# Side-chain edits at a nanobody interface with a bacterial four-helix bundle protein

The starting design is a nanobody (VHH) that lies against the helices of a bacterial four-helix bundle protein, using its framework as well as CDR2 and CDR3. All structures and binding effects described here are computed, not measured.

Target sequence: MFKFENLKVYQKALVFADIVYRITNSWPKQEIYGLTNQFRRAAISIALNIAEGSSRTNKDFSHFLSLARGSCFECVAILMIAKNQKLITNNQYLDIYGKCLEMSKMLSSLRTKINGN

Starting nanobody: QVQLQESGGGLVQAGGSLRLSCAKSGRNFSVILMGWFRQAPGKEREFVAAISMSSGSTNYADSVKGRFTILRDKGMNTAYLQMNSLEPEDTAVYYCAAIVKSTSTGEYEMFWGQGTQVTVSS

Numbering is sequential along each chain, with no antibody scheme applied. The binder's framework residues Phe37, Phe47 and Trp112 cover the target helix from Gln11 to Tyr21. Its CDR2 meets the target's N-terminal loop, while CDR3 reaches target Tyr21, Ile44 and Leu48. Binder Arg45, Asp62 and Glu107 form salt bridges with target Asp18, Lys8 and Arg41, respectively.

Each variant is compared with its parent, the best design so far. All edits are to the binder.

## 1. Ile99 to Phe, Glu107 to Leu

Changing Ile99 to Phe and Glu107 to Leu in CDR3 makes predicted binding far weaker. In the parent, Ile99 rests against target Ile44 and Leu48, and Glu107 pairs with target Arg41. The variant cannot be placed reliably on the target. Leucine cannot keep the salt bridge, and phenylalanine may crowd the nonpolar patch, so either edit could be responsible.

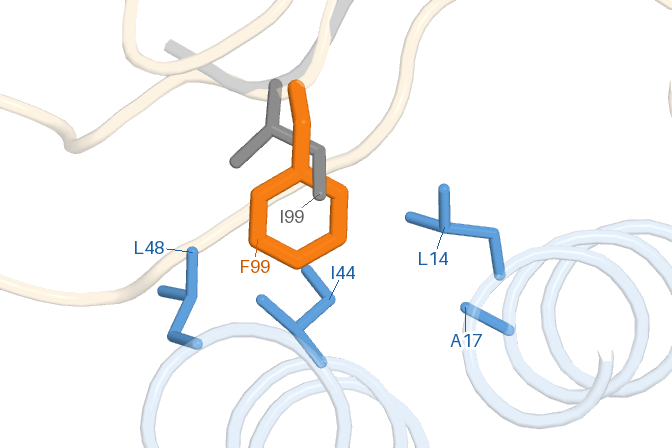
Ile99 to Phe is overlaid on the parent's pose, with the old side chain gray, the new one orange, and target Leu14, Ala17, Ile44 and Leu48 blue. Here and below, any dashes link polar atoms that lie close in one sampled model; the description keeps to bonds found in a majority of the models.

## 2. Leu33 to Phe, Glu109 to Asp

With Leu33 to Phe in CDR1 and Glu109 to Asp in CDR3, the variant ranks far worse. Leu33 grazes target Tyr10, Leu14 and Leu48, while Glu109 just reaches target Tyr21 and Ile44. No dependable pose emerges. The ring may need more room than these light contacts suggest, but the shortened acid could also contribute.

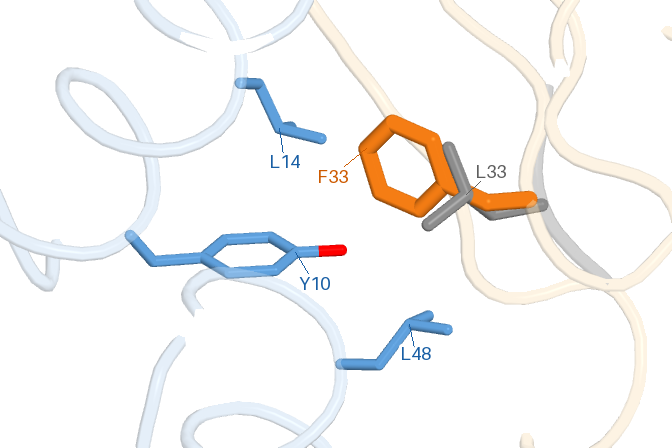
Leu33 to Phe is superimposed on the parent's pose beside target Tyr10, Leu14 and Leu48.

## 3. Tyr108 to Phe, Met110 to Lys

The CDR3 edits Tyr108 to Phe and Met110 to Lys score far below the parent. Tyr108 lies against target Leu48, and Met110 leans on target Tyr21 while hydrogen bonding to it through the backbone. The variant's contacts are uncertain. Placing a charge in a packing position is a plausible cost, though it cannot be separated from losing the tyrosine hydroxyl.

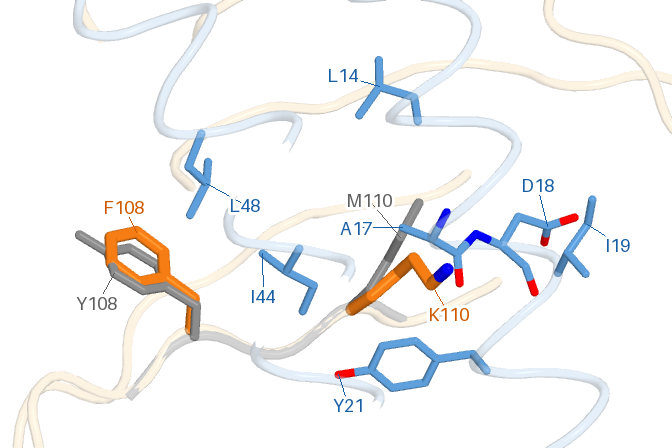
Tyr108 to Phe and Met110 to Lys are overlaid on the parent's pose near target Ala17, Asp18, Tyr21 and Leu48.

## 4. Met110 to Phe

On its own, Met110 to Phe is predicted to impair binding severely. The parent's fit against target Tyr21 gives way to an unresolved interface. Since phenylalanine is also nonpolar, hydrophobicity alone seems insufficient, and the site may need methionine's slender, flexible shape.

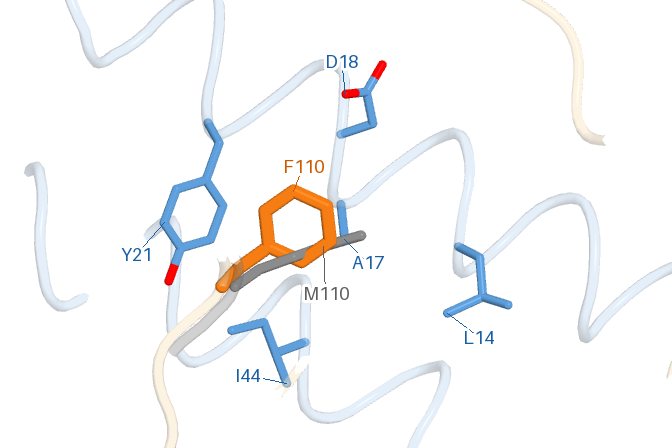
Met110 to Phe appears in the parent's pose among target Leu14, Ala17, Asp18, Tyr21 and Ile44.

## 5. Leu33 to Phe, Ala50 to Leu

Combining Leu33 to Phe with Ala50 to Leu in CDR2 gives much weaker predicted binding. Both original side chains brush target Leu14, and the variant has no trustworthy placement. Enlarging two groups that face the same residue may overfill the space between the proteins.

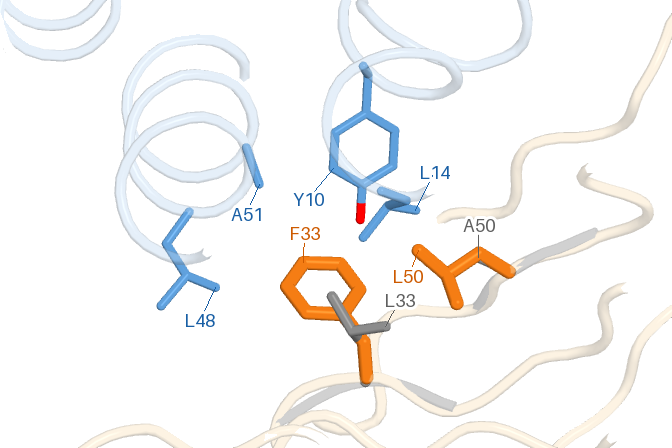
Leu33 to Phe and Ala50 to Leu are laid over the parent's pose with target Tyr10, Leu14, Leu48 and Ala51.

## 6. Leu33 to Tyr, Thr58 to Ile

The variant carrying Leu33 to Tyr and Thr58 to Ile is predicted to bind far worse. Thr58, in CDR2, has only marginal contact with target Phe4 and Glu5, and the new contacts cannot be assigned. A ring at binder position 33 again accompanies a large loss, consistent with crowding, although the second edit prevents firm attribution.

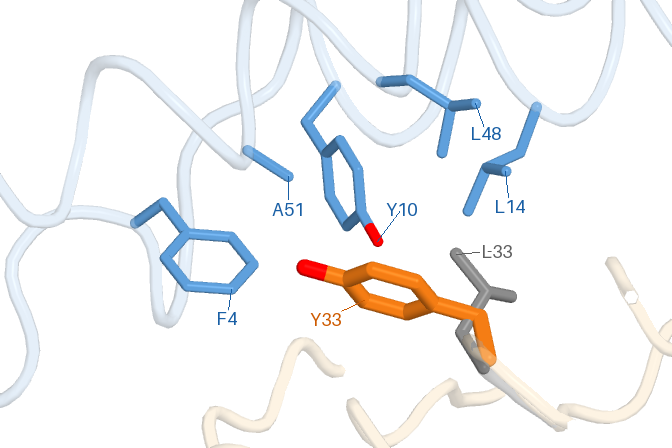
Leu33 to Tyr is set into the parent's pose near target Phe4, Tyr10, Leu14 and Leu48.

## 7. Lys101 to Val

Editing Lys101 to Val in CDR3 leaves the variant scoring far below the parent. The lysine has no persistent contact with the target, yet without it no reliable pose is found. The contacts do not explain this result; an effect on loop shape is one possibility.

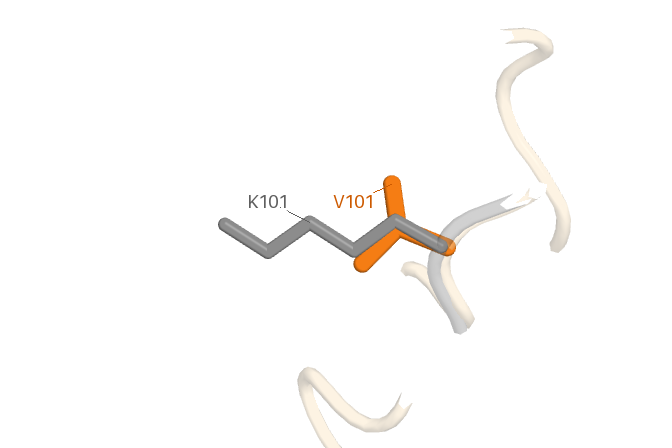
Lys101 to Val is overlaid on the parent's pose, with no target residue near enough to draw.

## 8. Ser52 to Lys, Met110 to Asp

Together, Ser52 to Lys in CDR2 and Met110 to Asp rank far worse. Ser52 makes no lasting target contact, whereas Met110 sits against target Tyr21. The variant's position is uncertain, but aspartate would remove nonpolar surface and bring a like charge near target Asp18. The added lysine may carry its own cost.

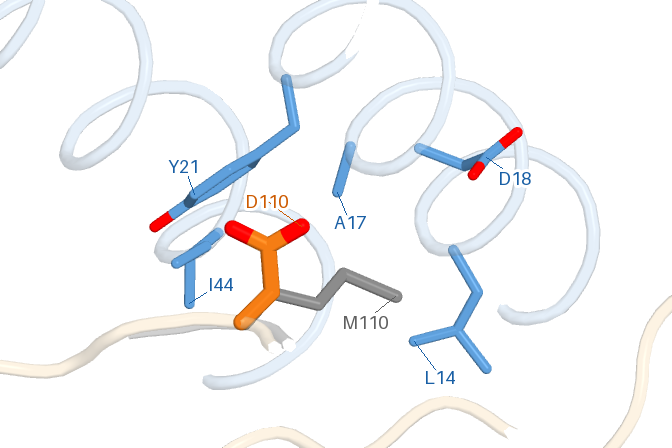
Met110 to Asp is superimposed on the parent's pose beside target Ala17, Asp18, Tyr21 and Ile44.

## 9. Glu109 to Ser

Changing Glu109 to Ser is predicted to improve binding. Serine, like glutamate, only skims target Tyr21 and Ile44, so no new contact at this position explains the gain. A small, uncharged group may be easier to accommodate beside these largely nonpolar residues. This variant becomes the parent.

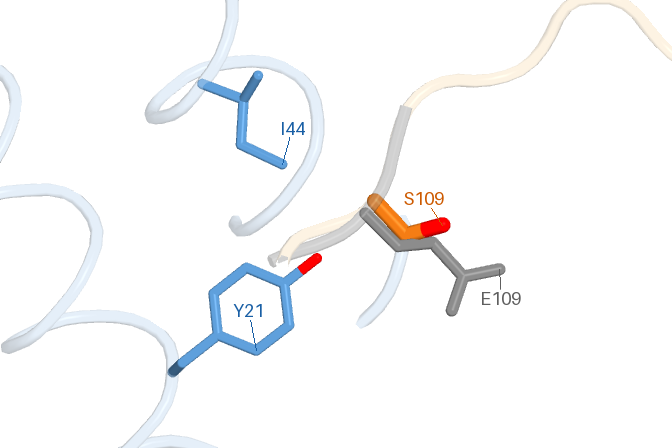
Glu109 to Ser is shown beside target Tyr21 and Ile44.

## 10. Asn59 to Asp

With Asn59 to Asp in CDR2, predicted binding is far weaker. In the parent, Asn59 hydrogen bonds to target Gln11 and the backbone of target Phe4 and Leu7, and nestles against Tyr10 and Gln11. The variant adopts no dependable pose. Aspartate is similar in size but is charged and lacks the amide's hydrogen bond donor, which probably disrupts this network.

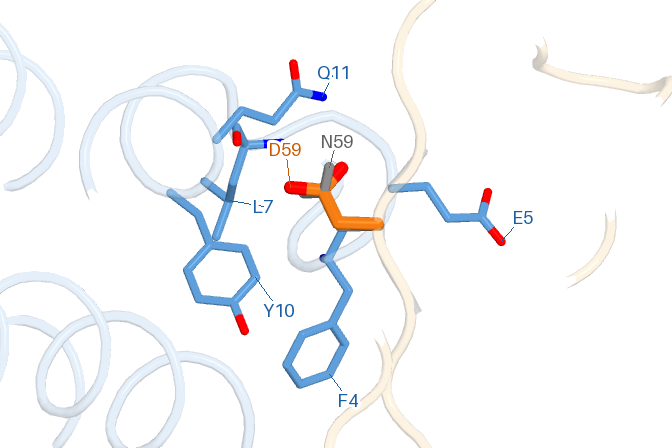
Asn59 to Asp is laid over the parent's pose with target Phe4, Glu5, Leu7, Tyr10 and Gln11.

## 11. Asn59 to Lys

The edit Asn59 to Lys ranks far worse than the parent. Lysine stays against target Tyr10 but now hydrogen bonds to target Asn6 and Ser54, and the nanobody shifts. Binder Ile32, Phe47 and Tyr108 gain contacts with target Leu48, Tyr10 and Asn37, respectively. Meanwhile, binder Phe37 leaves target Val15 and Asp18, and binder Tyr60 loses its backbone hydrogen bond to target Gln11. The new contacts apparently do not make up for the original arrangement.

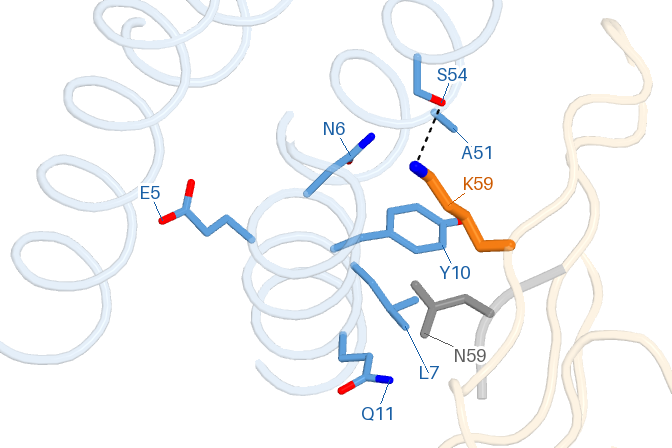
Asn59 to Lys is shown with target Asn6, Leu7, Tyr10, Gln11 and Ser54.

## 12. Ser57 to Gly

Changing Ser57 to Gly in CDR2 leaves predicted binding about the same. Serine rests on target Phe4, while glycine keeps no consistent contact, suggesting that this interaction contributes little. The edit is not carried forward.

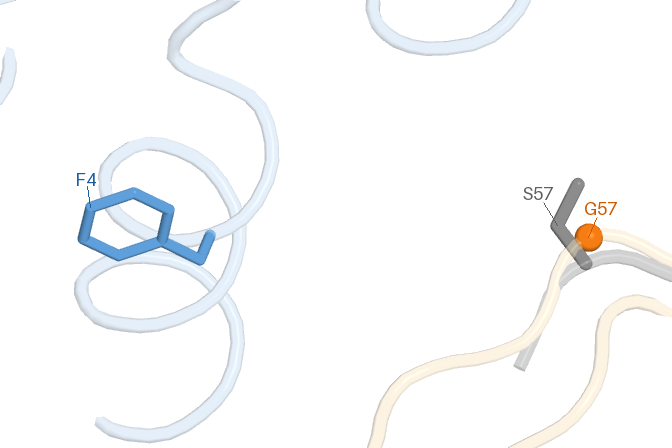
Ser57 to Gly is shown next to target Phe4.

## 13. Leu33 to Trp, Asn59 to Leu

Pairing Leu33 to Trp with Asn59 to Leu is predicted to impair binding greatly. In this parent, Leu33 sits against target Leu14, and Asn59 bonds to the target's loop backbone and Gln11. The variant cannot be positioned with confidence. Leucine cannot form those side-chain hydrogen bonds, and tryptophan adds considerable bulk, so both edits may be costly.

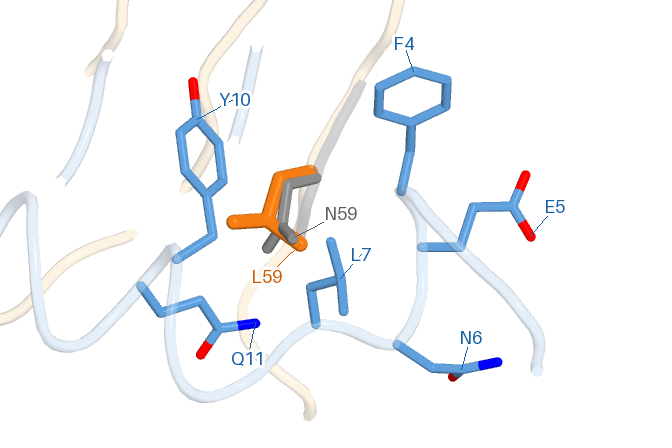
Asn59 to Leu is overlaid on the parent's pose near target Phe4, Leu7, Tyr10 and Gln11.

## 14. Ile32 to Leu, Ile99 to Ser

A variant with Ile32 to Leu in CDR1 and Ile99 to Ser scores far below the parent. Ile32 only brushes target Leu48, whereas Ile99 fits against both Ile44 and Leu48 of the target. The new interface is undefined. Serine would probably leave that nonpolar patch poorly covered, although a cost from the CDR1 edit cannot be excluded.

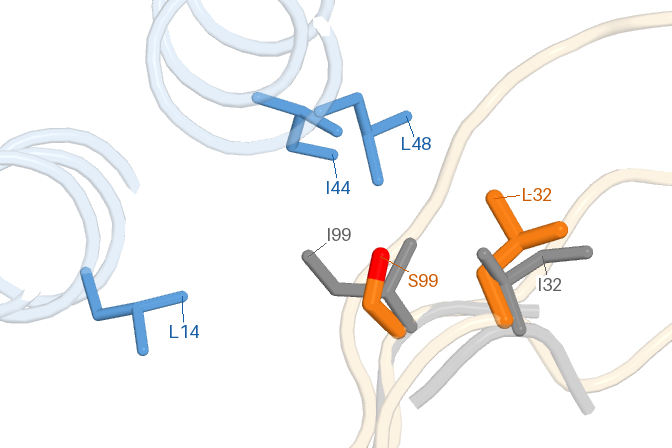
Ile32 to Leu and Ile99 to Ser appear in the parent's pose with target Leu14, Ile44 and Leu48.

## 15. Leu33 to Ile, Thr103 to Glu

With Leu33 to Ile in CDR1 and Thr103 to Glu in CDR3, predicted binding is stronger. Packing at binder position 33 moves from target Leu14 to target Tyr10, while neither residue at position 103 holds a stable contact. Isoleucine changes the branching without adding volume, which may improve the fit, but neither edit is tested alone. Both join Ser109 in the new parent.

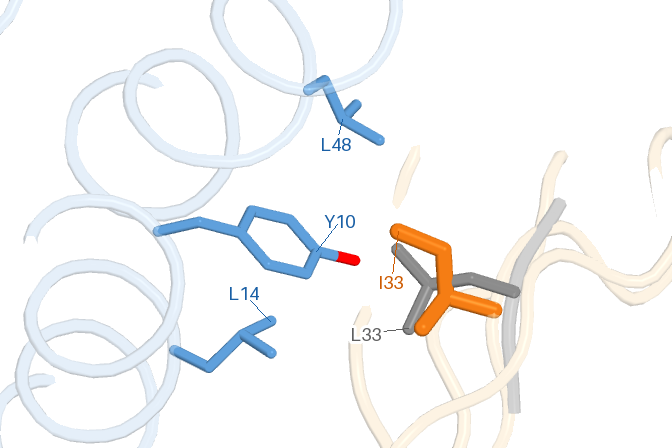
Leu33 to Ile is shown among target Tyr10, Leu14 and Leu48.

## 16. Tyr108 to Trp, Ser109 to Asn

The adjacent edits Tyr108 to Trp and Ser109 to Asn rank far worse. Tryptophan retains the contact with target Leu48, and asparagine gains a hydrogen bond to target Tyr21, which serine only grazed. These contacts do not account for the loss, although the larger side chains might strain CDR3.

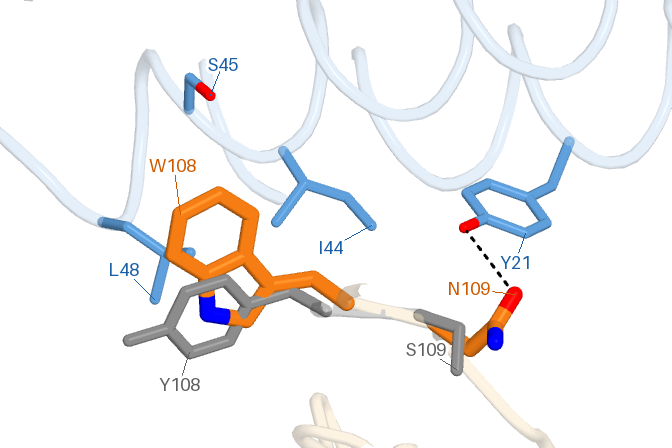
Tyr108 to Trp and Ser109 to Asn are shown with target Tyr21, Ile44, Ser45 and Leu48.

## 17. Ser109 to Thr

The variant with Ser109 to Thr ranks about level with the parent. Both residues make only glancing contact with target Tyr21 and Ile44, so the extra methyl group appears tolerated without adding anything. The parent keeps serine.

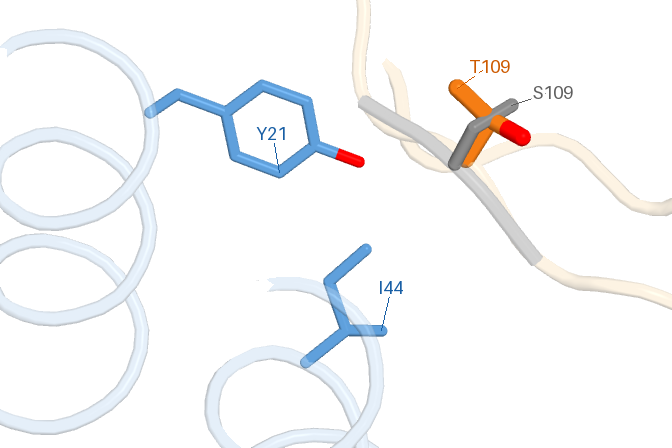
Ser109 to Thr is shown beside target Tyr21 and Ile44.

## The final design and what the predictions favor

The best design is variant 15, which carries Leu33 to Ile, Thr103 to Glu and Glu109 to Ser. It ranks far better than the starting design, and its interface is predicted with confidence.

Final nanobody: QVQLQESGGGLVQAGGSLRLSCAKSGRNFSVIIMGWFRQAPGKEREFVAAISMSSGSTNYADSVKGRFTILRDKGMNTAYLQMNSLEPEDTAVYYCAAIVKSESTGEYSMFWGQGTQVTVSS

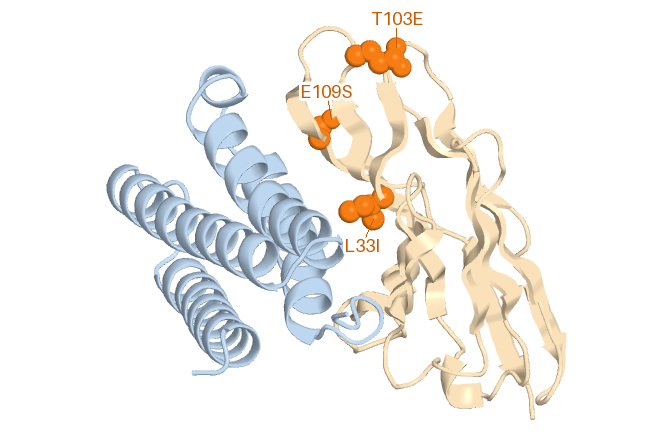
The final complex is shown with the target pale blue, the binder pale orange, and side chains that differ from the start as orange spheres.

The predictions favor a binder that covers the target's nonpolar helical surface and meets the surrounding polar groups with matching partners. In the framework, aromatic Phe37, Phe47 and Trp112 cover target Gln11, Leu14, Val15, Asp18 and Tyr21. Binder Arg45, Asp62 and Glu107 complement the charges of target Asp18, Lys8 and Arg41, and binder Tyr60 and Lys65 hydrogen bond to target Gln11 and Asn6. These roles rest on the modelled structure, since none of these residues is edited alone.

Single edits give firmer guidance. They favor asparagine at binder position 59, where a neutral amide bonds to the target's loop backbone and Gln11, and flexible methionine at 110, against target Ala17 and Tyr21. They also favor a small, uncharged serine or threonine at 109, and lysine over valine at 101 despite its lack of steady contact. Paired edits more tentatively support isoleucine at 33 and 99, against target Tyr10 and Ile44, and tyrosine at 108, against target Leu48.

The predictions argue against a charge at binder position 59 or a ring at 110. With less certainty, they also disfavor rings at 33, charges at 110, aromatic or small polar residues at 99, and loss of the acid at 107. Overall, they favor keeping the polar anchors and adjusting the neighboring side chains without adding bulk at the interface.